The target is a phosphotyrosine protein phosphatase from Gammaproteobacteria. Its site consists of a helical stretch bearing acidic, aromatic and basic side chains, together with neighboring loops.

Target sequence: MKVLFVCSLGRMRSKTAAHCIGGIEAKYCGTDPDADVKLTPELIEWADKVICMEYEHLSAVEKIDGTEMVHAVWNIPDRFDYMEDELVWTLRRRAEKEGIGTTVFCQ

Starting binder, a 79-residue minibinder: QSKEEIEKEIEEFAKKYGKISSKVEIKFSKNMTPYGLPGENSNSVAIEFNDDIDDYAFIKFKSAENAKEFIKLVKKYLQ

The predicted pose of the binder on its target:
Amino acid sequence: MKVLFVCSLGRMRSKTAAHCIGGIEAKYCGTDPDADVKLTPELIEWADKVICMEYEHLSAVEKIDGTEMVHAVWNIPDRFDYMEDELVWTLRRRAEKEGIGTTVFCQ
Amino acid sequence: QSKEEIEKEIEEFAKKYGKISSKVEIKFSKNMTPYGLPGENSNSVAIEFNDDIDDYAFIKFKSAENAKEFIKLVKKYLQ
Repeated sequence: MKVLFVCSLGRMRSKTAAHCIGGIEAKYCGTDPDADVKLTPELIEWADKVICMEYEHLSAVEKIDGTEMVHAVWNIPDRFDYMEDELVWTLRRRAEKEGIGTTVFCQ
Repeated sequence: QSKEEIEKEIEEFAKKYGKISSKVEIKFSKNMTPYGLPGENSNSVAIEFNDDIDDYAFIKFKSAENAKEFIKLVKKYLQ
């Protein structure tokens, strides 16, 4: 399954999602002009699922493609660093809830 | 041991050995779910409340052993 994660800068939330969620083929990007990896029509077309961190990212995806390609908006706020443990947990928990990839939690 | 005594033990343990980094404090109920993290993040615990993925406490402990002990206390409360 090919999943594209979308946030503003492609540095924290979307990049962490692409690297911490197992069992998928993942890419990440940002909607901001200064993003490390910019959102493109090619990335949207590559994806089986597009997952946005906030509704503003969904709006940007729809402006580029004009289709309803966004699978979900996860509502993850812009307050986390790359691979921060709280961010990793919340991303994996949402992936588990939606049956995306494989998740590992300790008991 | 009463539920209230276990609640106090959990709060005191979190205060002594942990730091809550989330916006939400511990909400005691039968519908809370503890999660440990693997590997290098094994000193951290999340508790999700009322099956609401946006309603959780996140606690960093001084050690992985503290996190494991904390999870045991929460599970004792849930029994």

All structures and binding effects here are computed estimates, untested by experiment. Each candidate mutates the baseline, the best binder so far, and is compared with it.

We begin with Y35→E/E48→P. On neighboring binder strands, Y35 contacts target W89, R93 and F105, and E48 forms a salt bridge with target R93. If these mutations are introduced, the predicted verdict is little change, and the baseline stays. E35 hydrogen-bonds to target W89, while P48 lies against W89 and R93. New contacts may offset the lost ones, which include binder G36's backbone hydrogen bond to target C106.

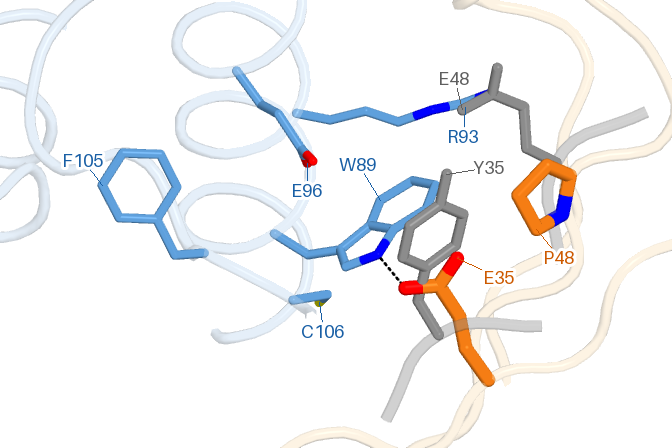
Y35→E/E48→P near target W89, R93 and F105, with old side chains gray, new ones orange and target residues blue. These views use one predicted model apiece and draw its polar contacts as dashes; the text follows the consensus of the predictions, so the two can differ.

In S21→E/E48→K, the loop serine hydrogen-bonds to target E86, and E48 pairs with target R93. Once this variant is adopted, the binder is expected to bind more loosely. E21 sits near target E84 and E86, and K48 near R93, so repulsion between like charges is plausible at both positions.

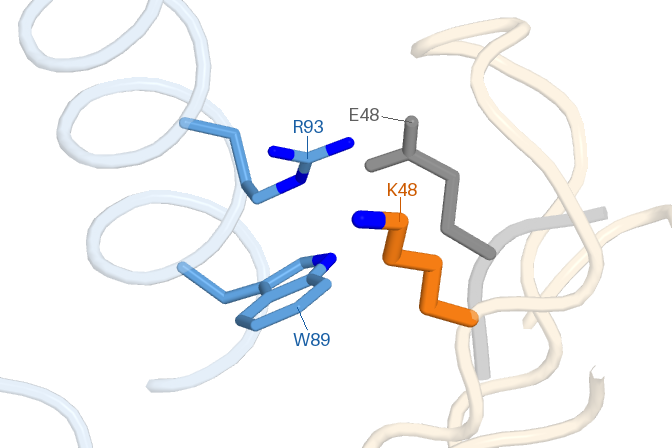
E48→K beside target W89 and R93.

Next comes S44→K/K75→I. Strand residue S44 hydrogen-bonds to target D85, while helical K75 grazes target Q107. Bearing these substitutions, the binder is predicted to bind less strongly. K44 gains a salt bridge to target D85, but I75 makes no lasting contact and binder G36 loses its backbone bond. An added charge pair does not guarantee a gain.

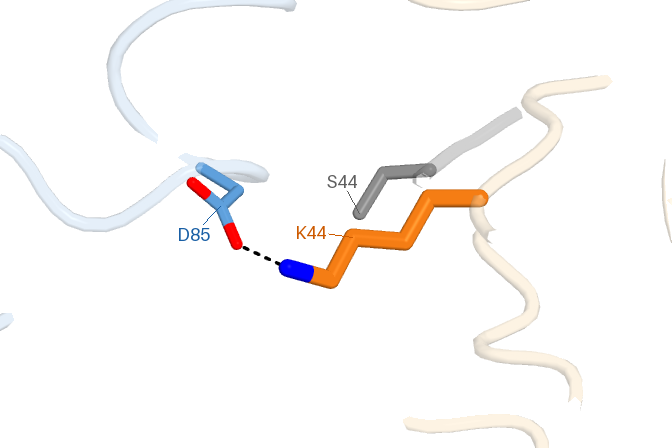
S44→K beside target D85.

Y56→K/F58→K replaces two aromatics on one strand. Both rest on target E86 and W89; Y56 also hydrogen-bonds to E86, and F58 reaches D85. Carrying these lysines, the binder is predicted to bind far worse, with no reliable placement on the target. Flexible, charged chains probably cannot replace rings against tryptophan, even with acids nearby.

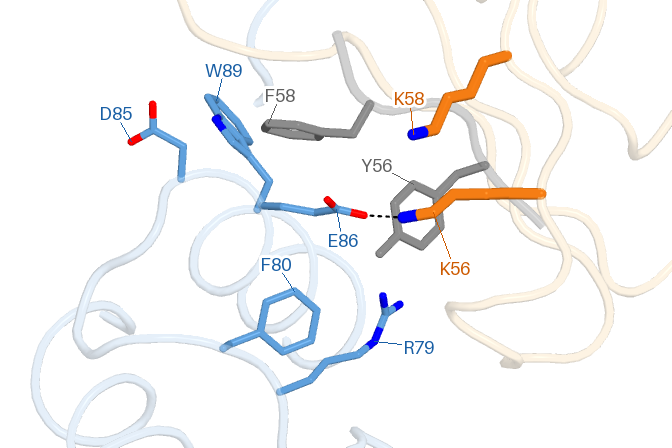
Y56→K/F58→K near target D85, E86 and W89.

Consider S22→E/A46→I/D54→V/F58→W. S22 brushes target E86, A46 and F58 lie against target W89, and D54 pairs with target R94. This variant is expected to lose much of its affinity. I46 and W58 keep their predecessors' partners, but E22 is disengaged, the R94 salt bridge disappears, and binder Y35 and G36 lose hydrogen bonds. Extra bulk may disturb the fit, though no single mutation can be blamed.

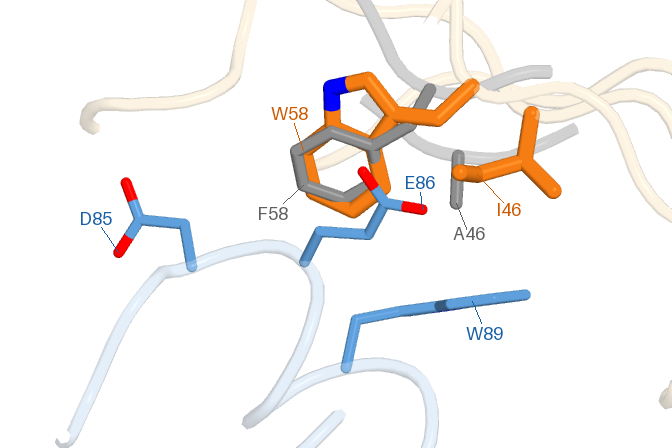
F58→W/A46→I near target D85, E86 and W89.

S44→P/I71→A changes the serine bonded to target D85 and a helical isoleucine that just reaches target Q107. The variant's predicted affinity decreases. Neither new residue holds a contact, and binder N41 leaves D85. Proline may distort the strand, or alanine may weaken the binder's own packing.

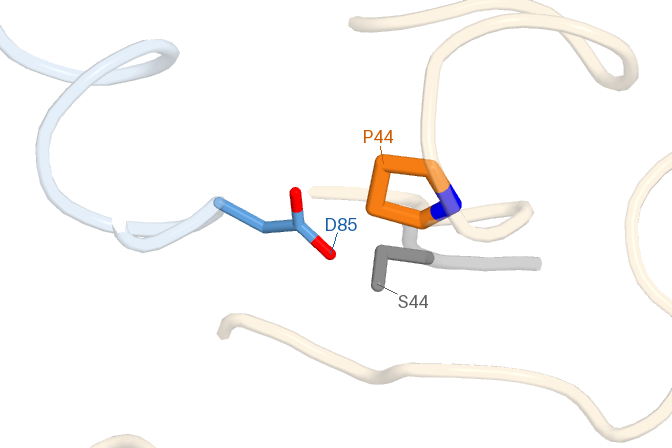
S44→P beside target D85.

P34→V/E40→V/N41→L/S42→P alters a strand position and three loop positions. P34 skims target Q107, N41 rests on target D85, and the others have no stable partner. If these mutations are introduced, the predicted verdict is improvement, and this becomes the baseline. V40 meets target R92, and L41 covers target D85, V88 and W89; V34 and P42 add little direct contact. Broader nonpolar coverage of the helix probably helps, even though binder S44 loses its hydrogen bond.

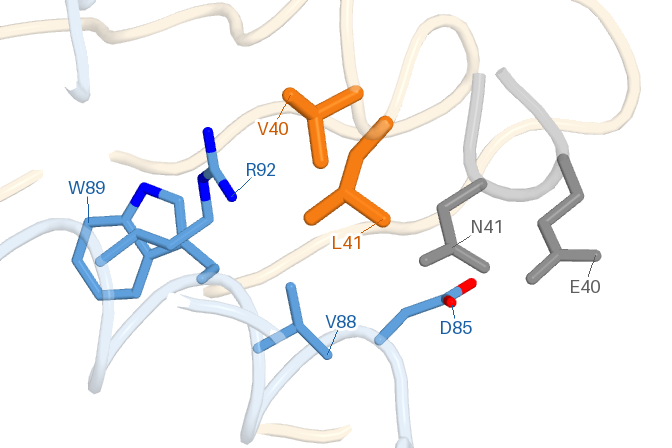
N41→L/E40→V near target D85, V88, W89 and R92.

Y56→F/F58→V returns to the rings over target E86 and W89. Once this variant is adopted, the binder is expected to bind far more loosely, and no dependable complex emerges. Position 56 loses its hydroxyl and position 58 its ring, suggesting that hydrophobicity alone is insufficient here.

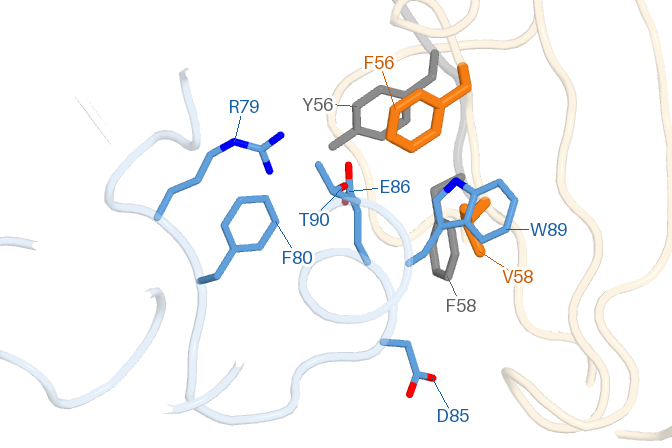
Y56→F/F58→V near target D85, E86 and W89.

In L37→F/F58→W, the loop leucine currently touches target R92 and F105, while F58 covers target D85, E86 and W89. Bearing these larger side chains, the binder is predicted to bind much less strongly. W58 keeps those partners, but F37 meets target W89 instead and the binder shifts. The bigger rings may crowd the tryptophan.

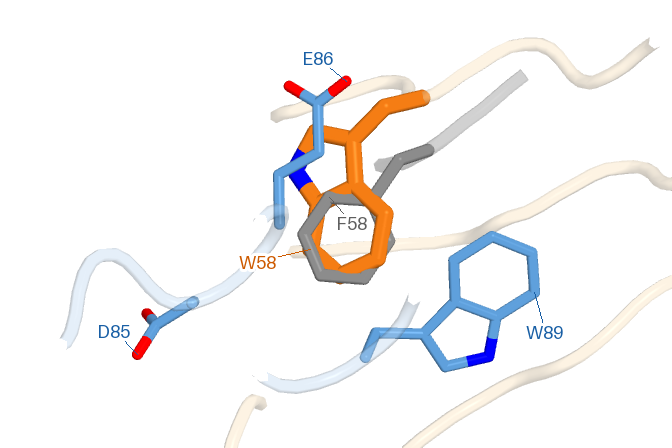
F58→W near target D85, E86 and W89.

Now take S22→D/E48→A. The backbone of S22 hydrogen-bonds to target E86, and E48 contacts target W89 and pairs with R93. Carrying these mutations, the binder is expected to bind far worse. It repositions, leaving D22 without a partner and A48 scarcely reaching R93. Lost contact at 48 and an added acid near the target's acidic patch could both contribute.

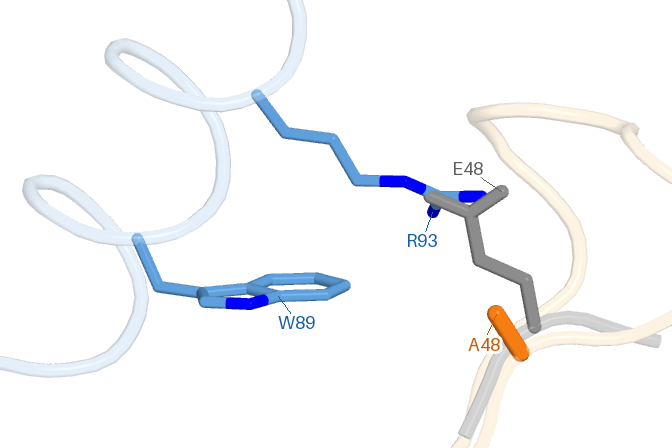
E48→A beside target W89 and R93.

S21→A/Y35→N removes the side chains that hydrogen-bond to target E86 and R93, respectively; Y35 also lies on target F105 and Q107. This variant is predicted to keep about the same affinity, so the baseline stands. A21 is disengaged, while N35 hydrogen-bonds to target W89 and retains F105. Position 35 apparently accepts a smaller polar residue that finds another partner.

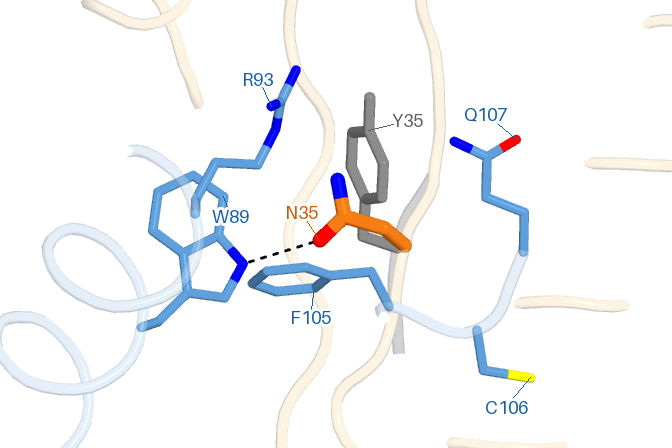
Y35→N near target W89, R93 and F105.

S21→V/D55→N changes the serine bonded to target E86 and a strand aspartate with no regular target contact. The variant's predicted affinity increases, making it the baseline. V21 only grazes E86, N55 still has no partner, and binder Y35 regains contact with target W89. These contacts do not clearly explain the gain.

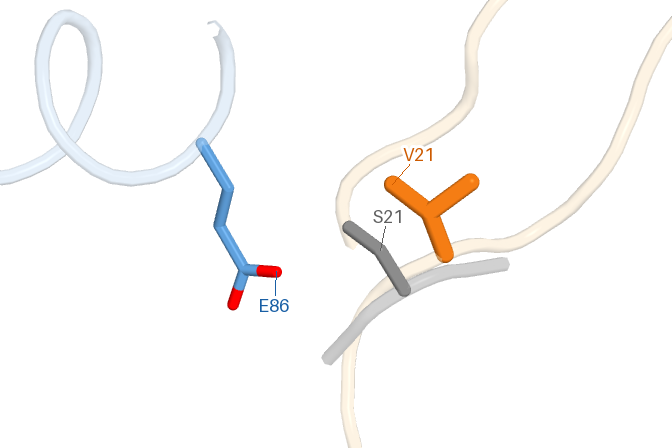
S21→V beside target E86.

E48→Q/D54→E makes conservative changes to the acids paired with target R93 and R94, respectively. If they are introduced, the predicted verdict is impairment. Q48 keeps a hydrogen bond to R93, while the longer E54 bonds to target N75 instead of R94. Losing both salt bridges is the likely cost, suggesting that reach matters as well as charge.

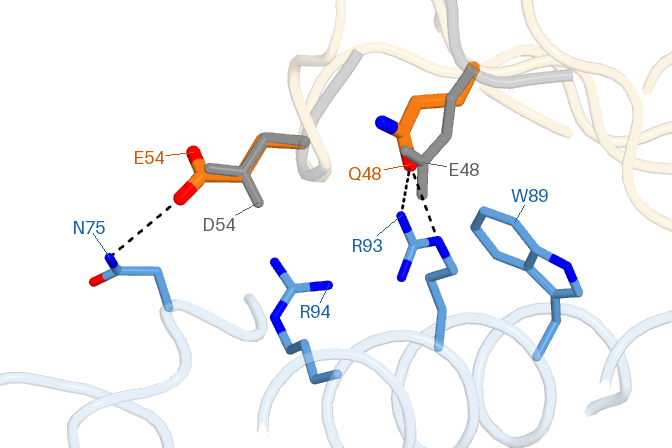
D54→E/E48→Q near target N75, R93 and R94.

In L37→D/V40→P, the leucine now lies against target W89 and F105, and the valine against target R92. Once this variant is adopted, the binder is expected to bind more tightly, and it becomes the baseline. D37 forms a salt bridge with R92 while retaining F105, and P40 stays on R92. The charge pair and a stiffer loop may both help.

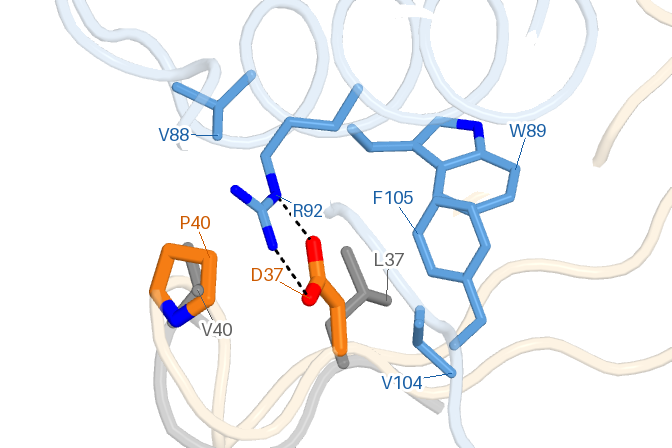
L37→D/V40→P near target W89, R92 and F105.

Consider D37→P/L41→I/F58→H/K60→R. D37 pairs with target R92, L41 and F58 both cover target D85 and W89, and strand residue K60 pairs with D85. Bearing these substitutions, the binder is predicted to bind much less strongly, with no trustworthy docking arrangement. Removing the acid while altering the cover over W89 may be responsible, but the effects cannot be separated.

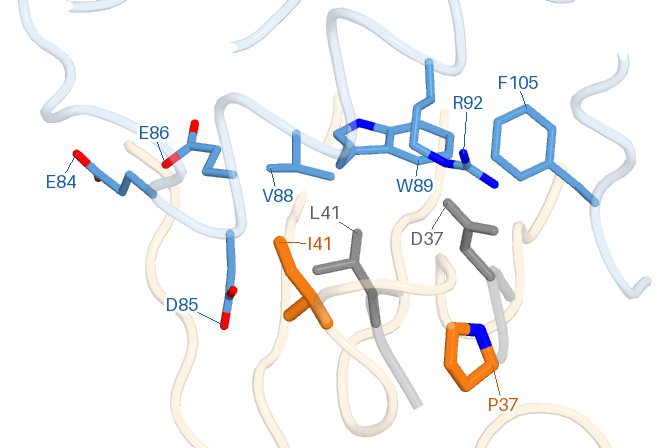
L41→I/D37→P overlaid on the baseline's pose, near target D85, V88, W89 and R92.

I53→E/F58→H changes a loop isoleucine lying along target R93, R94 and K97, and the phenylalanine over target W89. Carrying this pair, the binder is expected to bind far worse, and its placement is uncertain. Glutamate might seem suited to those basic residues, but both mutations make nonpolar contacts more polar, which may be the problem.

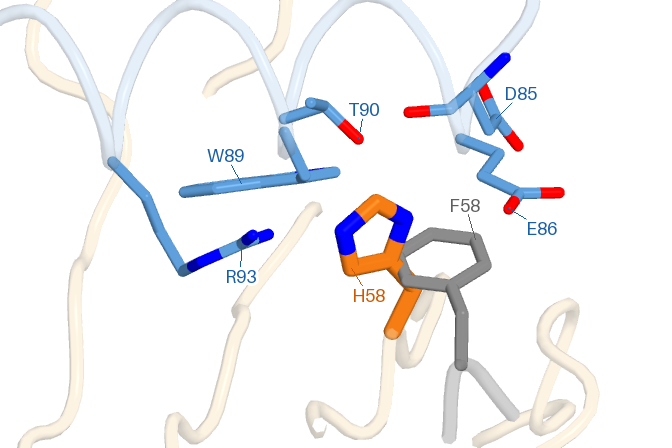
F58→H near target D85, E86 and W89.

In S22→D/I53→F, the serine lightly touches target E86, and the isoleucine rests on target R93, R94 and K97. This variant is predicted to lose much of its affinity and yields no credible bound structure. The ring may fit poorly, or D22 may repel target E86; an acid at 22 also appears in two earlier large losses, always with other mutations.

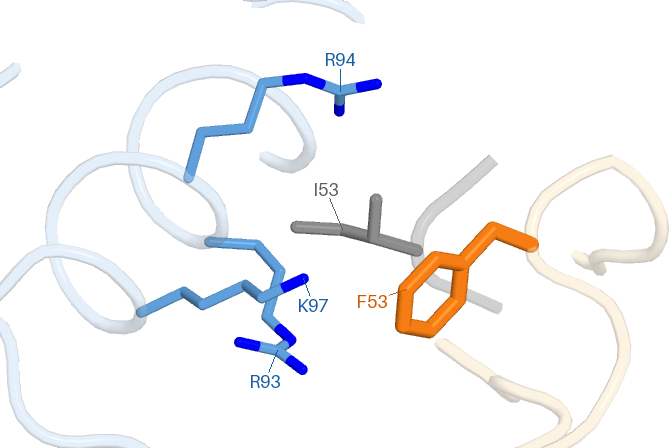
I53→F overlaid on the baseline's pose, near target R93, R94 and K97.

The best design is therefore the baseline established by L37→D/V40→P. Relative to the start, it carries S21→V/P34→V/L37→D/E40→P/N41→L/S42→P/D55→N. It is predicted to bind far better than the starting binder, through a confidently modeled interface.

Final sequence: QSKEEIEKEIEEFAKKYGKIVSKVEIKFSKNMTVYGDPGPLPNSVAIEFNDDIDNYAFIKFKSAENAKEFIKLVKKYLQ

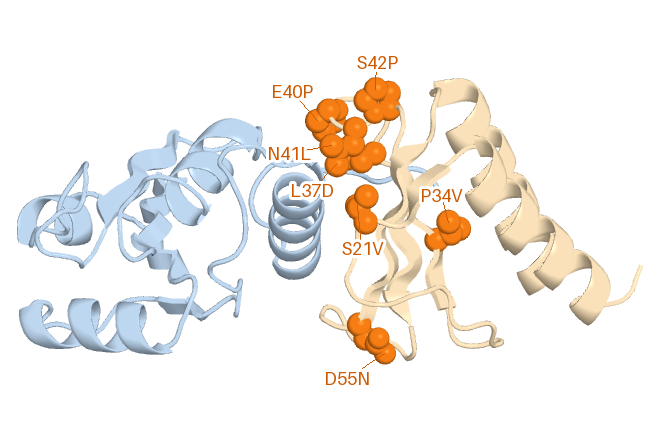
The final complex, with the target pale blue, the binder pale orange and side chains that differ from the start as orange spheres.

The predictions favor close-fitting cover around target W89, supplied by binder L41, a small A46, and the rings of Y56 and F58, with Y56 also hydrogen-bonding to target E86. Every candidate replacing F58 fares far worse, although none changes it alone. The same holds for binder I53, whose aliphatic side chain lies along target R93, R94 and K97.

Around this center, the predictions favor complementary charges: binder D37 with target R92, E48 with R93, D54 with R94, and K60 with D85. The E48 bridge appears replaceable in at least one combination. Binder P40 adds packing on target R92, and G36 makes a backbone bond to target C106. Binder position 35 tolerates tyrosine or smaller polar residues, and position 21 suits a small, uncharged one.

On the evidence of these combined mutations, the modeled results argue against acids at binder positions 21 and 22, a positive charge facing target R93, lysine or proline at binder position 44, and either enlarging or stripping away the rings that cover target W89.